Minibinder variants against a PKD domain-containing protein

The target was a PKD domain-containing protein from Humibacter ginsenosidimutans.

Target sequence: MSDLTSFYPSKPRASSEPDGWTVVGLDTNFMTDATVHTATGRLLNQQASVRFTPVGFVWDYGDGQRATTRTAGASWASLRVAEFSPTPTSHAYAATGTYDVQVIVVYTARYRLGSGAWRDVTGTLSLSAPTLKVIASDATTVLVRRDCAADPRGPGC

Starting minibinder sequence: MRKVVSTIIRVKFPVSERMLKYLVRLAIRFAGDYKLKVKRQELYLEPSEDGKELIVRLTVEEEEQ

Computed backbone of the complex, before any changes:
């Protein structure tokens, strides 16, 4: 809608837990700060308000994997789960690397002219957050049955 | 005969205090998946040979008996 392009949502930002890094195989918790909000201005020669509502989130995790979620995500603390738990917006990388993560927030809108009734805007508007970089690193765990006298240079000696 | 588990995490510098706290908790979590009756655990932090990475090593030794 051309009139909608005069009113557009606040630019969202993406973030992760841990902040900017992760370990291969662990869930990294992604979230965005997109929320319901209102913009004001003029439309059709009247004072107008446009209320934007996030209704969808399209995640590109930078490794060829994508997800669509209905939630913006939330911190592990807010979800009352242990650190590194899976969340609706989490992702685990299979390889080391630096990944460029994007989220596209899909909004619906309602508008009001003056003090009139709220009316639905047909269609959706999508807005991309700035790219979030995540560095995935290795971790290795080994079980060692030990005799350090026989092998003083072995693991865990 | 006692079991020992060693968890090694390698990450590139820089490493913040908050990042280090996460790395230590991760190492404990990974070692804890072996469900050892812990006698001793030791945490080692050292730079890699090329100085570009921090090596976080947690070693957990099982009680014998």
């Amino acid at each position: 809608m051309s009139d909608l392009t005069s009113f557009y949502p606040s630019k969202p930002r993406a973030s992760s837990e841990p902040d900017g890094w992760t370990v291969v195989g662990l869930d990294t918790n992604f979230m965005t700060d997109a929320t319901v909000h209102t913009a004001t201005g003029r439309l059709l020669n009247q004072q107008a308000s446009v209320r934007f509502t996030p209704v969808g989130f399209v995640w590109d995790y930078g490794d060829g994997q994508r997800a669509t979620t209905r939630t913006a995500g939330a911190s592990w603390a807010s979800l009352r789960v242990a650190e590194f738990s899976p969340t609706p917006t989490s992702h685990a990388y299979a390889a080391t690397g630096t990944y460029d993560v994007q989220v596209i927030v899909v909004y619906t809108a309602r508008y009001r002219l003056g003090s009139g009734a709220w009316r639905d805007v047909t269609g959706t508007l999508s807005l991309s957050a700035p790219t979030l970089k995540v560095i995935a690193s290795d971790a290795t765990t080994v079980l060692v049955r030990r005799d350090c006298a026989a092998d003083p240079r072995g693991p865990g000696c | 005969m006692r079991k020992v588990v060693s968890t090694i995490i390698r990450v590139k510098f820089p490493v913040s205090e908050r990042m280090l706290k996460y790395l230590v908790r991760l190492a404990i979590r990974f070692a804890g998946d072996y469900k050892l009756k812990v006698k001793r655990q030791e945490l080692y932090l050292e730079p890699s040979e090329d100085g570009k990475e921090l090596i976080v090593r947690l070693t957990v030794e099982e009680e014998e008996q």

All structures and effects on binding described here came from computation, and none was measured.

The first variant examined was M19N. Predicted binding to the target was enhanced by it. Met19, in the binder's first helix, had rested against target Trp21. Asn19 kept that contact and also met target Asp19, hydrogen bonding to its backbone, so a short amide probably suited this loop better than a flexible, nonpolar chain. Other contacts shifted too: target Trp21 gained binder Val11 and lost binder Tyr22. This variant became the current lead.

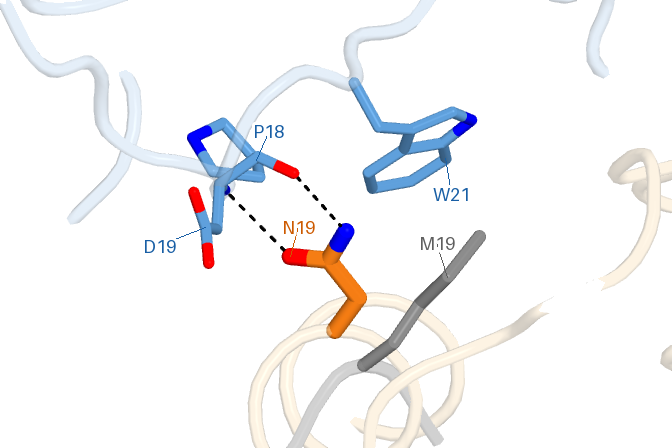
M19N is shown with target Pro18, Asp19 and Trp21, with the old side chain gray, the new one orange and target residues blue, as in every close-up. Dashes in these pictures mark polar contacts in a single prediction; some don't hold up in repeat predictions, and the text doesn't count them.

L23D was assessed next, and the verdict was a large predicted loss. Binder Leu23, one helical turn further on, had also lain against target Trp21. With aspartate there, the complex could not be modelled reliably. A likely reason is the cost of stripping water from a carboxylate to place it against an aromatic ring. Leucine stayed.

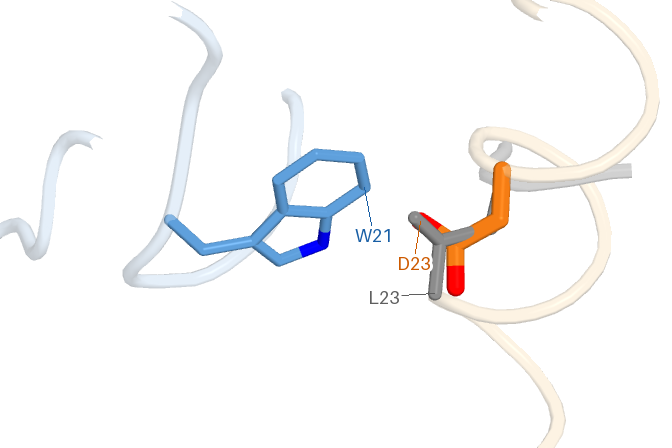
L23D is shown beside target Trp21.

The Y34V substitution reduced predicted affinity for the target. From the binder helix, Tyr34 had reached target Thr141 and Leu143, whereas Val34 found no lasting partner. Valine was probably too short to span the gap, and its branching near the backbone is also poorly suited to helices. The mutation was dropped.

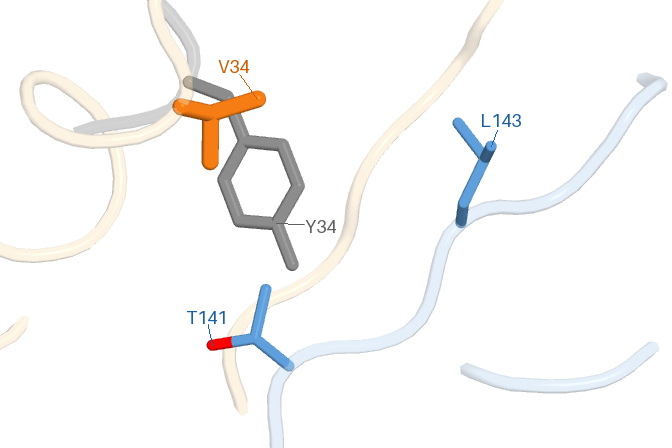
Y34V is shown with target Thr141 and Leu143.

Y22R left the design a weaker binder in the prediction. Binder Tyr22 had nestled among target Pro18, Trp76, Glu83 and Phe84. Arg22 lost Phe84, although it reached target Trp21 and formed salt bridges with target Glu17 and Glu83. Exposed ion pairs compete with water, and these apparently could not make up for the ring's fit among proline and aromatic side chains. The current lead kept tyrosine.

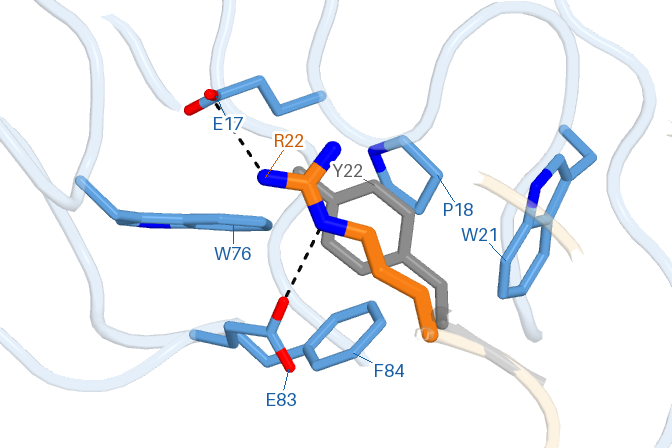
Y22R is shown among target Glu17, Pro18, Trp21, Trp76, Glu83 and Phe84.

For R18E, the computed call was no real difference. Arg18 in the binder helix had formed a salt bridge with target Glu17, while Glu18 made no persistent contact. Since even a charge reversal was tolerated, that bridge probably contributed little. The mutation was not carried forward.

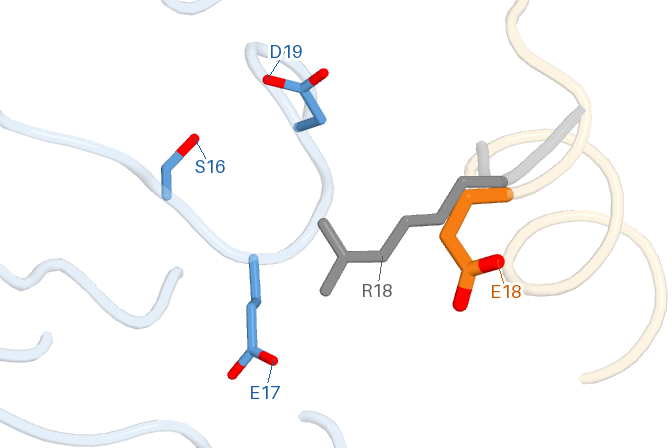
R18E is shown near target Ser16, Glu17 and Asp19.

When T7V was examined, predicted binding was essentially unaffected. Thr7, on the binder's first strand, had hydrogen bonded to target Thr141. Valine, similar in shape but lacking the hydroxyl, only grazed target Thr140 and Thr141. The bond may have been worth little more than one to water. Threonine remained.

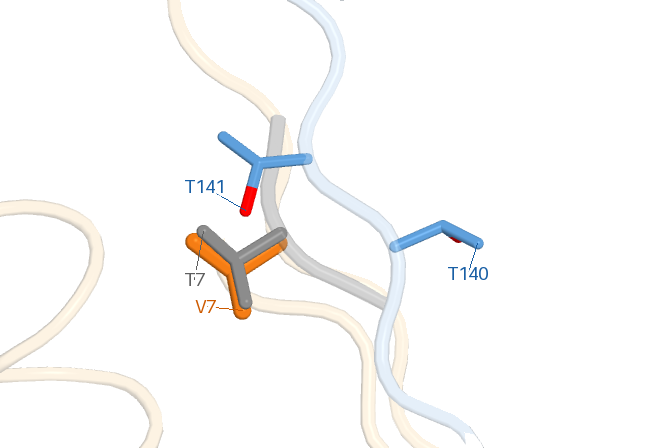
T7V is shown with target Thr140 and Thr141.

On I8L, the predicted verdict was neutral. Binder Ile8 and its leucine replacement both paired with target Thr140 through a hydrogen bond between main chains, the kind that joins strands in a sheet and needs no particular side chain. Added contacts elsewhere, from binder Met1 to target Asp147 and from binder Phe30 to target Leu26, brought no evident benefit, and the current lead stood.

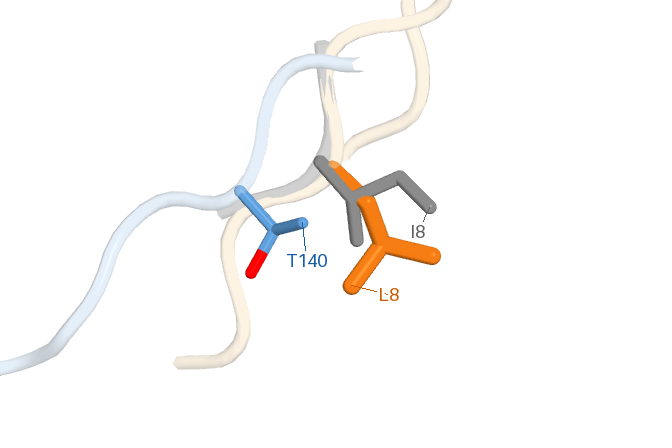
I8L is shown next to target Thr140.

The S6I substitution enhanced modelled affinity for the target. Binder residue 6, also on the first strand, kept its main-chain hydrogen bond with target Val142, so the contacts at this step did not explain the gain. Isoleucine favors strand geometry and offers more nonpolar surface than serine, and either property might have helped. S6I joined M19N in the current lead.

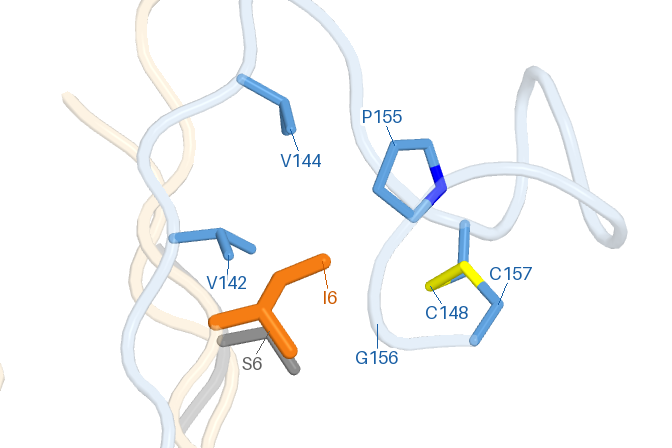
S6I is shown with target Val142, Val144, Cys148, Pro155, Gly156 and Cys157.

R57K left the design an equally good binder, as far as the prediction could tell. On the binder's third strand, neither Arg57 nor Lys57 engaged the target consistently, and the exchange preserved the positive charge. Arginine was retained.

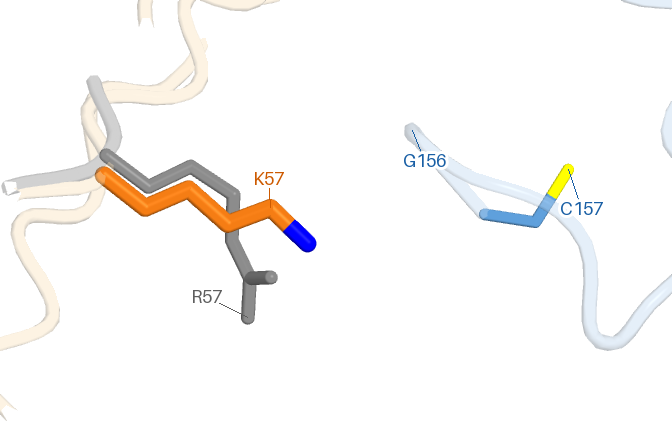
R57K is shown with target Gly156 and Cys157.

With L26R, the binder's predicted hold on the target loosened. Binder Leu26 had projected from the helix into a hydrophobic patch of target Val23, Leu26 and Phe84. Arginine kept the latter two but lost Val23. Binder Tyr22 also parted from target Phe84, and binder Arg29 lost its hydrogen bond to target Glu83. A long, charged side chain probably fitted this greasy patch poorly and disturbed its neighbors. It was not adopted.

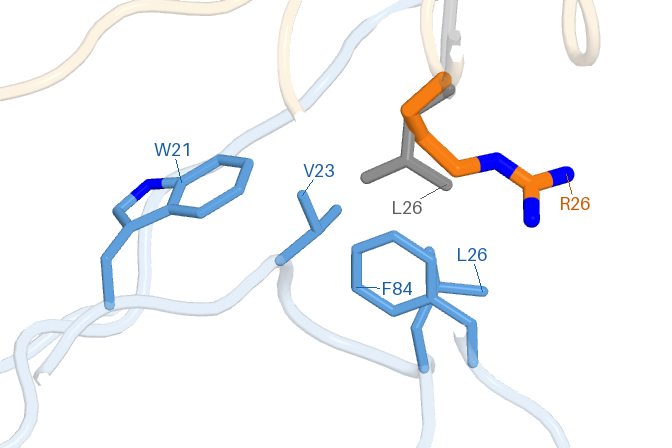
Binder L26R is shown against target Trp21, Val23, Leu26 and Phe84.

For V5Y, R10Q, R25E and F30Y together, the computed call was far worse. In the current lead, binder Val5 had only skimmed the target, Arg10 had a backbone hydrogen bond with target Ser137, Arg25 paired with target Glu83, and Phe30 covered target Leu26 and Ala139. The variant yielded no trustworthy bound structure. Repulsion between binder Glu25 and target Glu83 was one plausible cause, but no mutation could be blamed individually. All four were discarded.

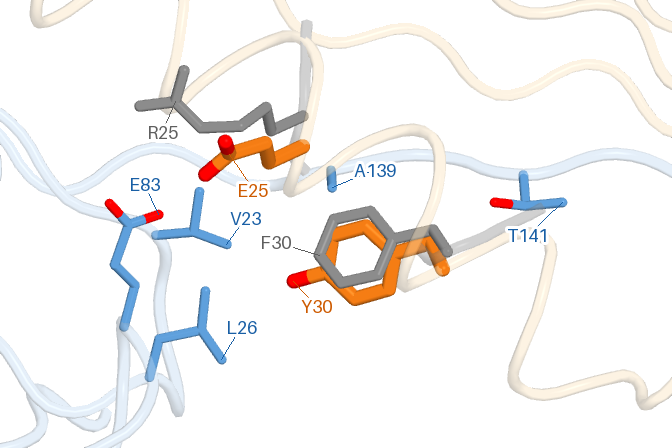
F30Y and R25E are shown with target Val23, Leu26, Glu83, Ala139 and Thr141.

The next variant combined R2M, V4T, N19L and F30L. Predicted binding was greatly diminished. Binder Met2 gained a main-chain hydrogen bond with target Arg146, and Thr4 kept the one with target Val144 but gave up valine's packing against both residues. Binder Leu19 still touched target Trp21 but lost the bond to target Asp19, while Leu30 scarcely reached the surface that phenylalanine had covered. These losses may have added up, though their shares could not be separated. The current lead was unchanged.

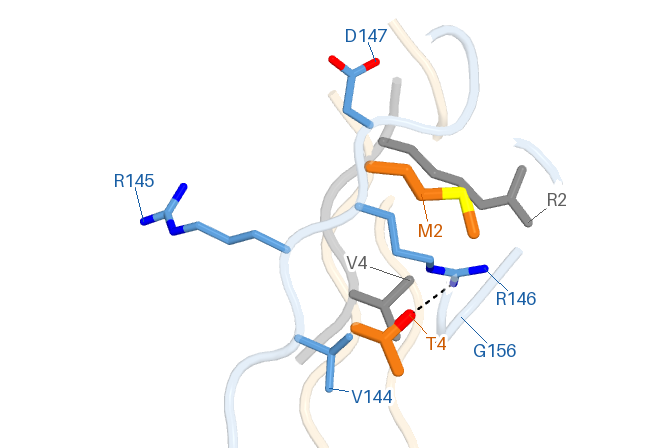
V4T and R2M are shown with target Val144, Arg145, Arg146, Asp147 and Gly156.

The R29L substitution reduced computed affinity for the target. Arg29 in the binder helix had hydrogen bonded to the backbone of target Glu83. Leu29 leaned on target Phe84 instead, and binder Phe30 picked up target Val23. The added hydrophobic contact apparently did not repay the loss of the polar one, and arginine stayed.

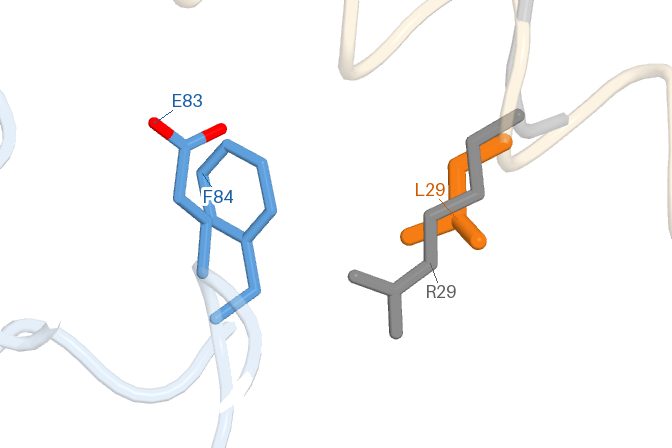
R29L is shown beside target Glu83 and Phe84.

L23A made the design a much stronger binder in the prediction. Binder Ala23 still touched target Trp21, as leucine had, and the differences appeared on the binder's first strand. Ile9 now reached that tryptophan, and Arg10 gained backbone hydrogen bonds with target Trp21 and Asp138. The smaller side chain probably let the tryptophan settle closer to the strand. Taken with L23D, this suggested that the position needed to be both small and nonpolar. L23A entered the current lead.

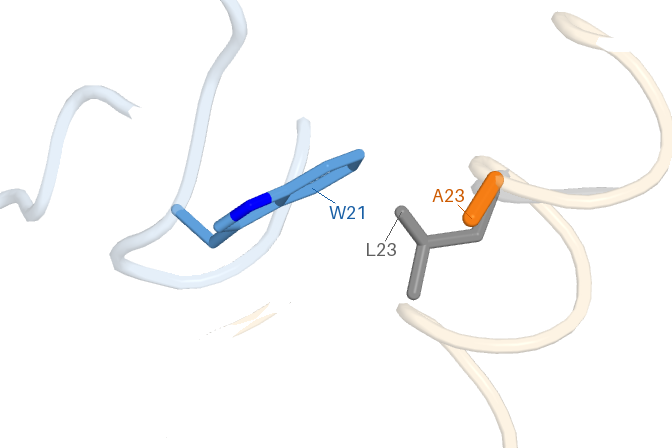
L23A is shown beside target Trp21.

With K3Y, L26I, F30Y and Y34Q, the modelled hold on the target loosened. Binder Tyr3 added target Arg145 to its contacts, Ile26 added target Trp21, and Tyr30 lay on target Val23 and Ala139. Binder Gln34 met target Thr141, where tyrosine had met Leu143. Meanwhile, binder Arg10 lost its backbone bonds with target Trp21 and Asp138. That loss may have outweighed the extra packing, but it could not be traced to one mutation. The set was left behind.

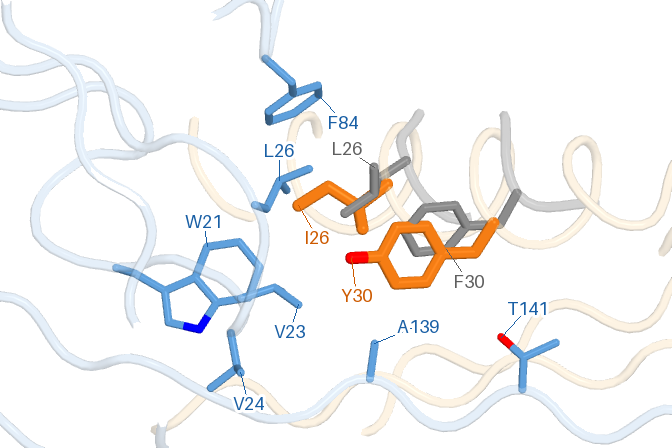
L26I and F30Y are shown with target residues including Trp21, Val23, Leu26, Phe84 and Ala139.

For I8T, the predicted call was no appreciable difference. Binder Thr8 preserved the main-chain pairing with target Thr140 and added a hydrogen bond to the backbone of target Gly156. Binder Arg40 also formed a salt bridge with target Asp147. These polar gains perhaps only offset the cost of displacing water, and the current lead kept isoleucine.

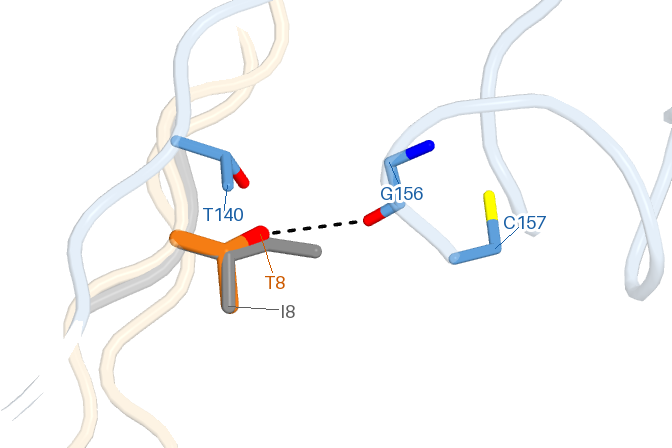
I8T is shown with target Thr140, Gly156 and Cys157.

V4F, I8T, K12P and T59E were then examined together, and they enhanced predicted binding. Binder Phe4 kept the main-chain bond with target Val144, while its packing moved from that residue to target Arg145, Arg146 and Asp147. Binder Pro12 retained lysine's contact with target Ile135 and added target Trp21. Binder Thr8 and Arg40 repeated the polar contacts seen with I8T alone. On the binder's third strand, where Thr59 had lacked a stable partner, Glu59 touched target Cys148 but sat near the like charge of target Asp147. Binder Leu26 lost target Val23.

Because I8T alone had been neutral, the gain probably required at least one of the other mutations, although none was isolated. All four passed into the current lead.

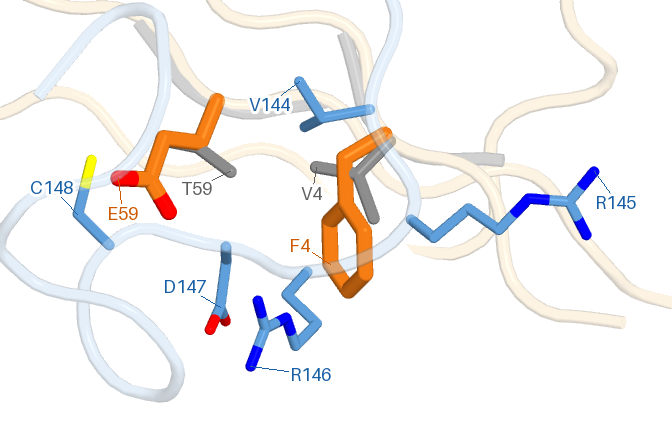
V4F and T59E are shown with target Val144, Arg145, Arg146, Asp147 and Cys148.

R40H was assessed, and the computed verdict was neutral. Arg40, on the binder's second strand, had paired with target Asp147, whereas His40 had no regular contact with the target. Binder Tyr34 also slipped off target Leu143. As with R18E, a salt bridge appeared dispensable. The current lead kept arginine.

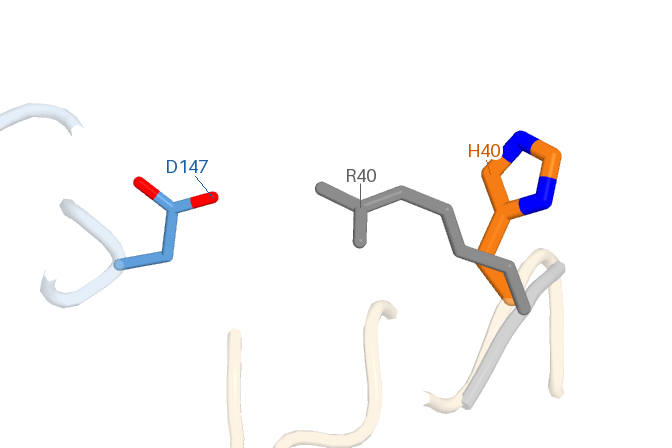
R40H is shown near target Asp147.

The best design overall carried V4F, S6I, I8T, K12P, M19N, L23A and T59E. It was predicted to bind far better than the starting design, and its interface was modelled with confidence.

Final sequence: MRKFVITTIRVPFPVSERNLKYAVRLAIRFAGDYKLKVKRQELYLEPSEDGKELIVRLEVEEEEQ

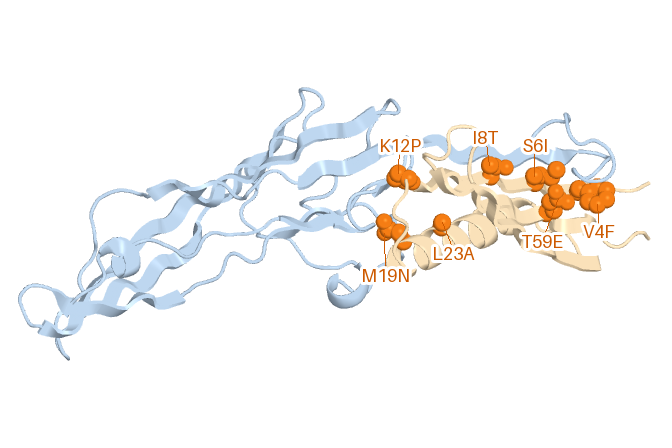
The final complex is shown with the target pale blue, the binder pale orange and side chains that differ from the start as orange spheres.

The predictions favored a binder that paired one strand with the target and laid a helix over the neighboring hydrophobic surface. Binder positions 4, 6, 8 and 10 made main-chain hydrogen bonds with target Val144, Val142, Thr140 and Asp138, respectively. Isoleucine was preferred to serine at position 6, where it finally lay against target Val144 and Gly156, while position 8 accepted isoleucine, leucine or threonine. Phe4 and Pro12 were supported only as part of a group.

Around target Trp21, the predictions favored a small nonpolar residue at binder position 23 and a hydrogen-bonding amide at 19. Elsewhere on the helix they favored tyrosine at 22 and 34, leucine at 26 and arginine at 29. Binder Phe30 was replaced only within groups, all of which fared worse. The changes to avoid were charged replacements like those at 22, 23 and 26, a short side chain at 34, and loss of the hydrogen bond at 29. The salt bridges from binder positions 18 and 40 seemed optional, and extra contacts alone were a poor guide to predicted affinity.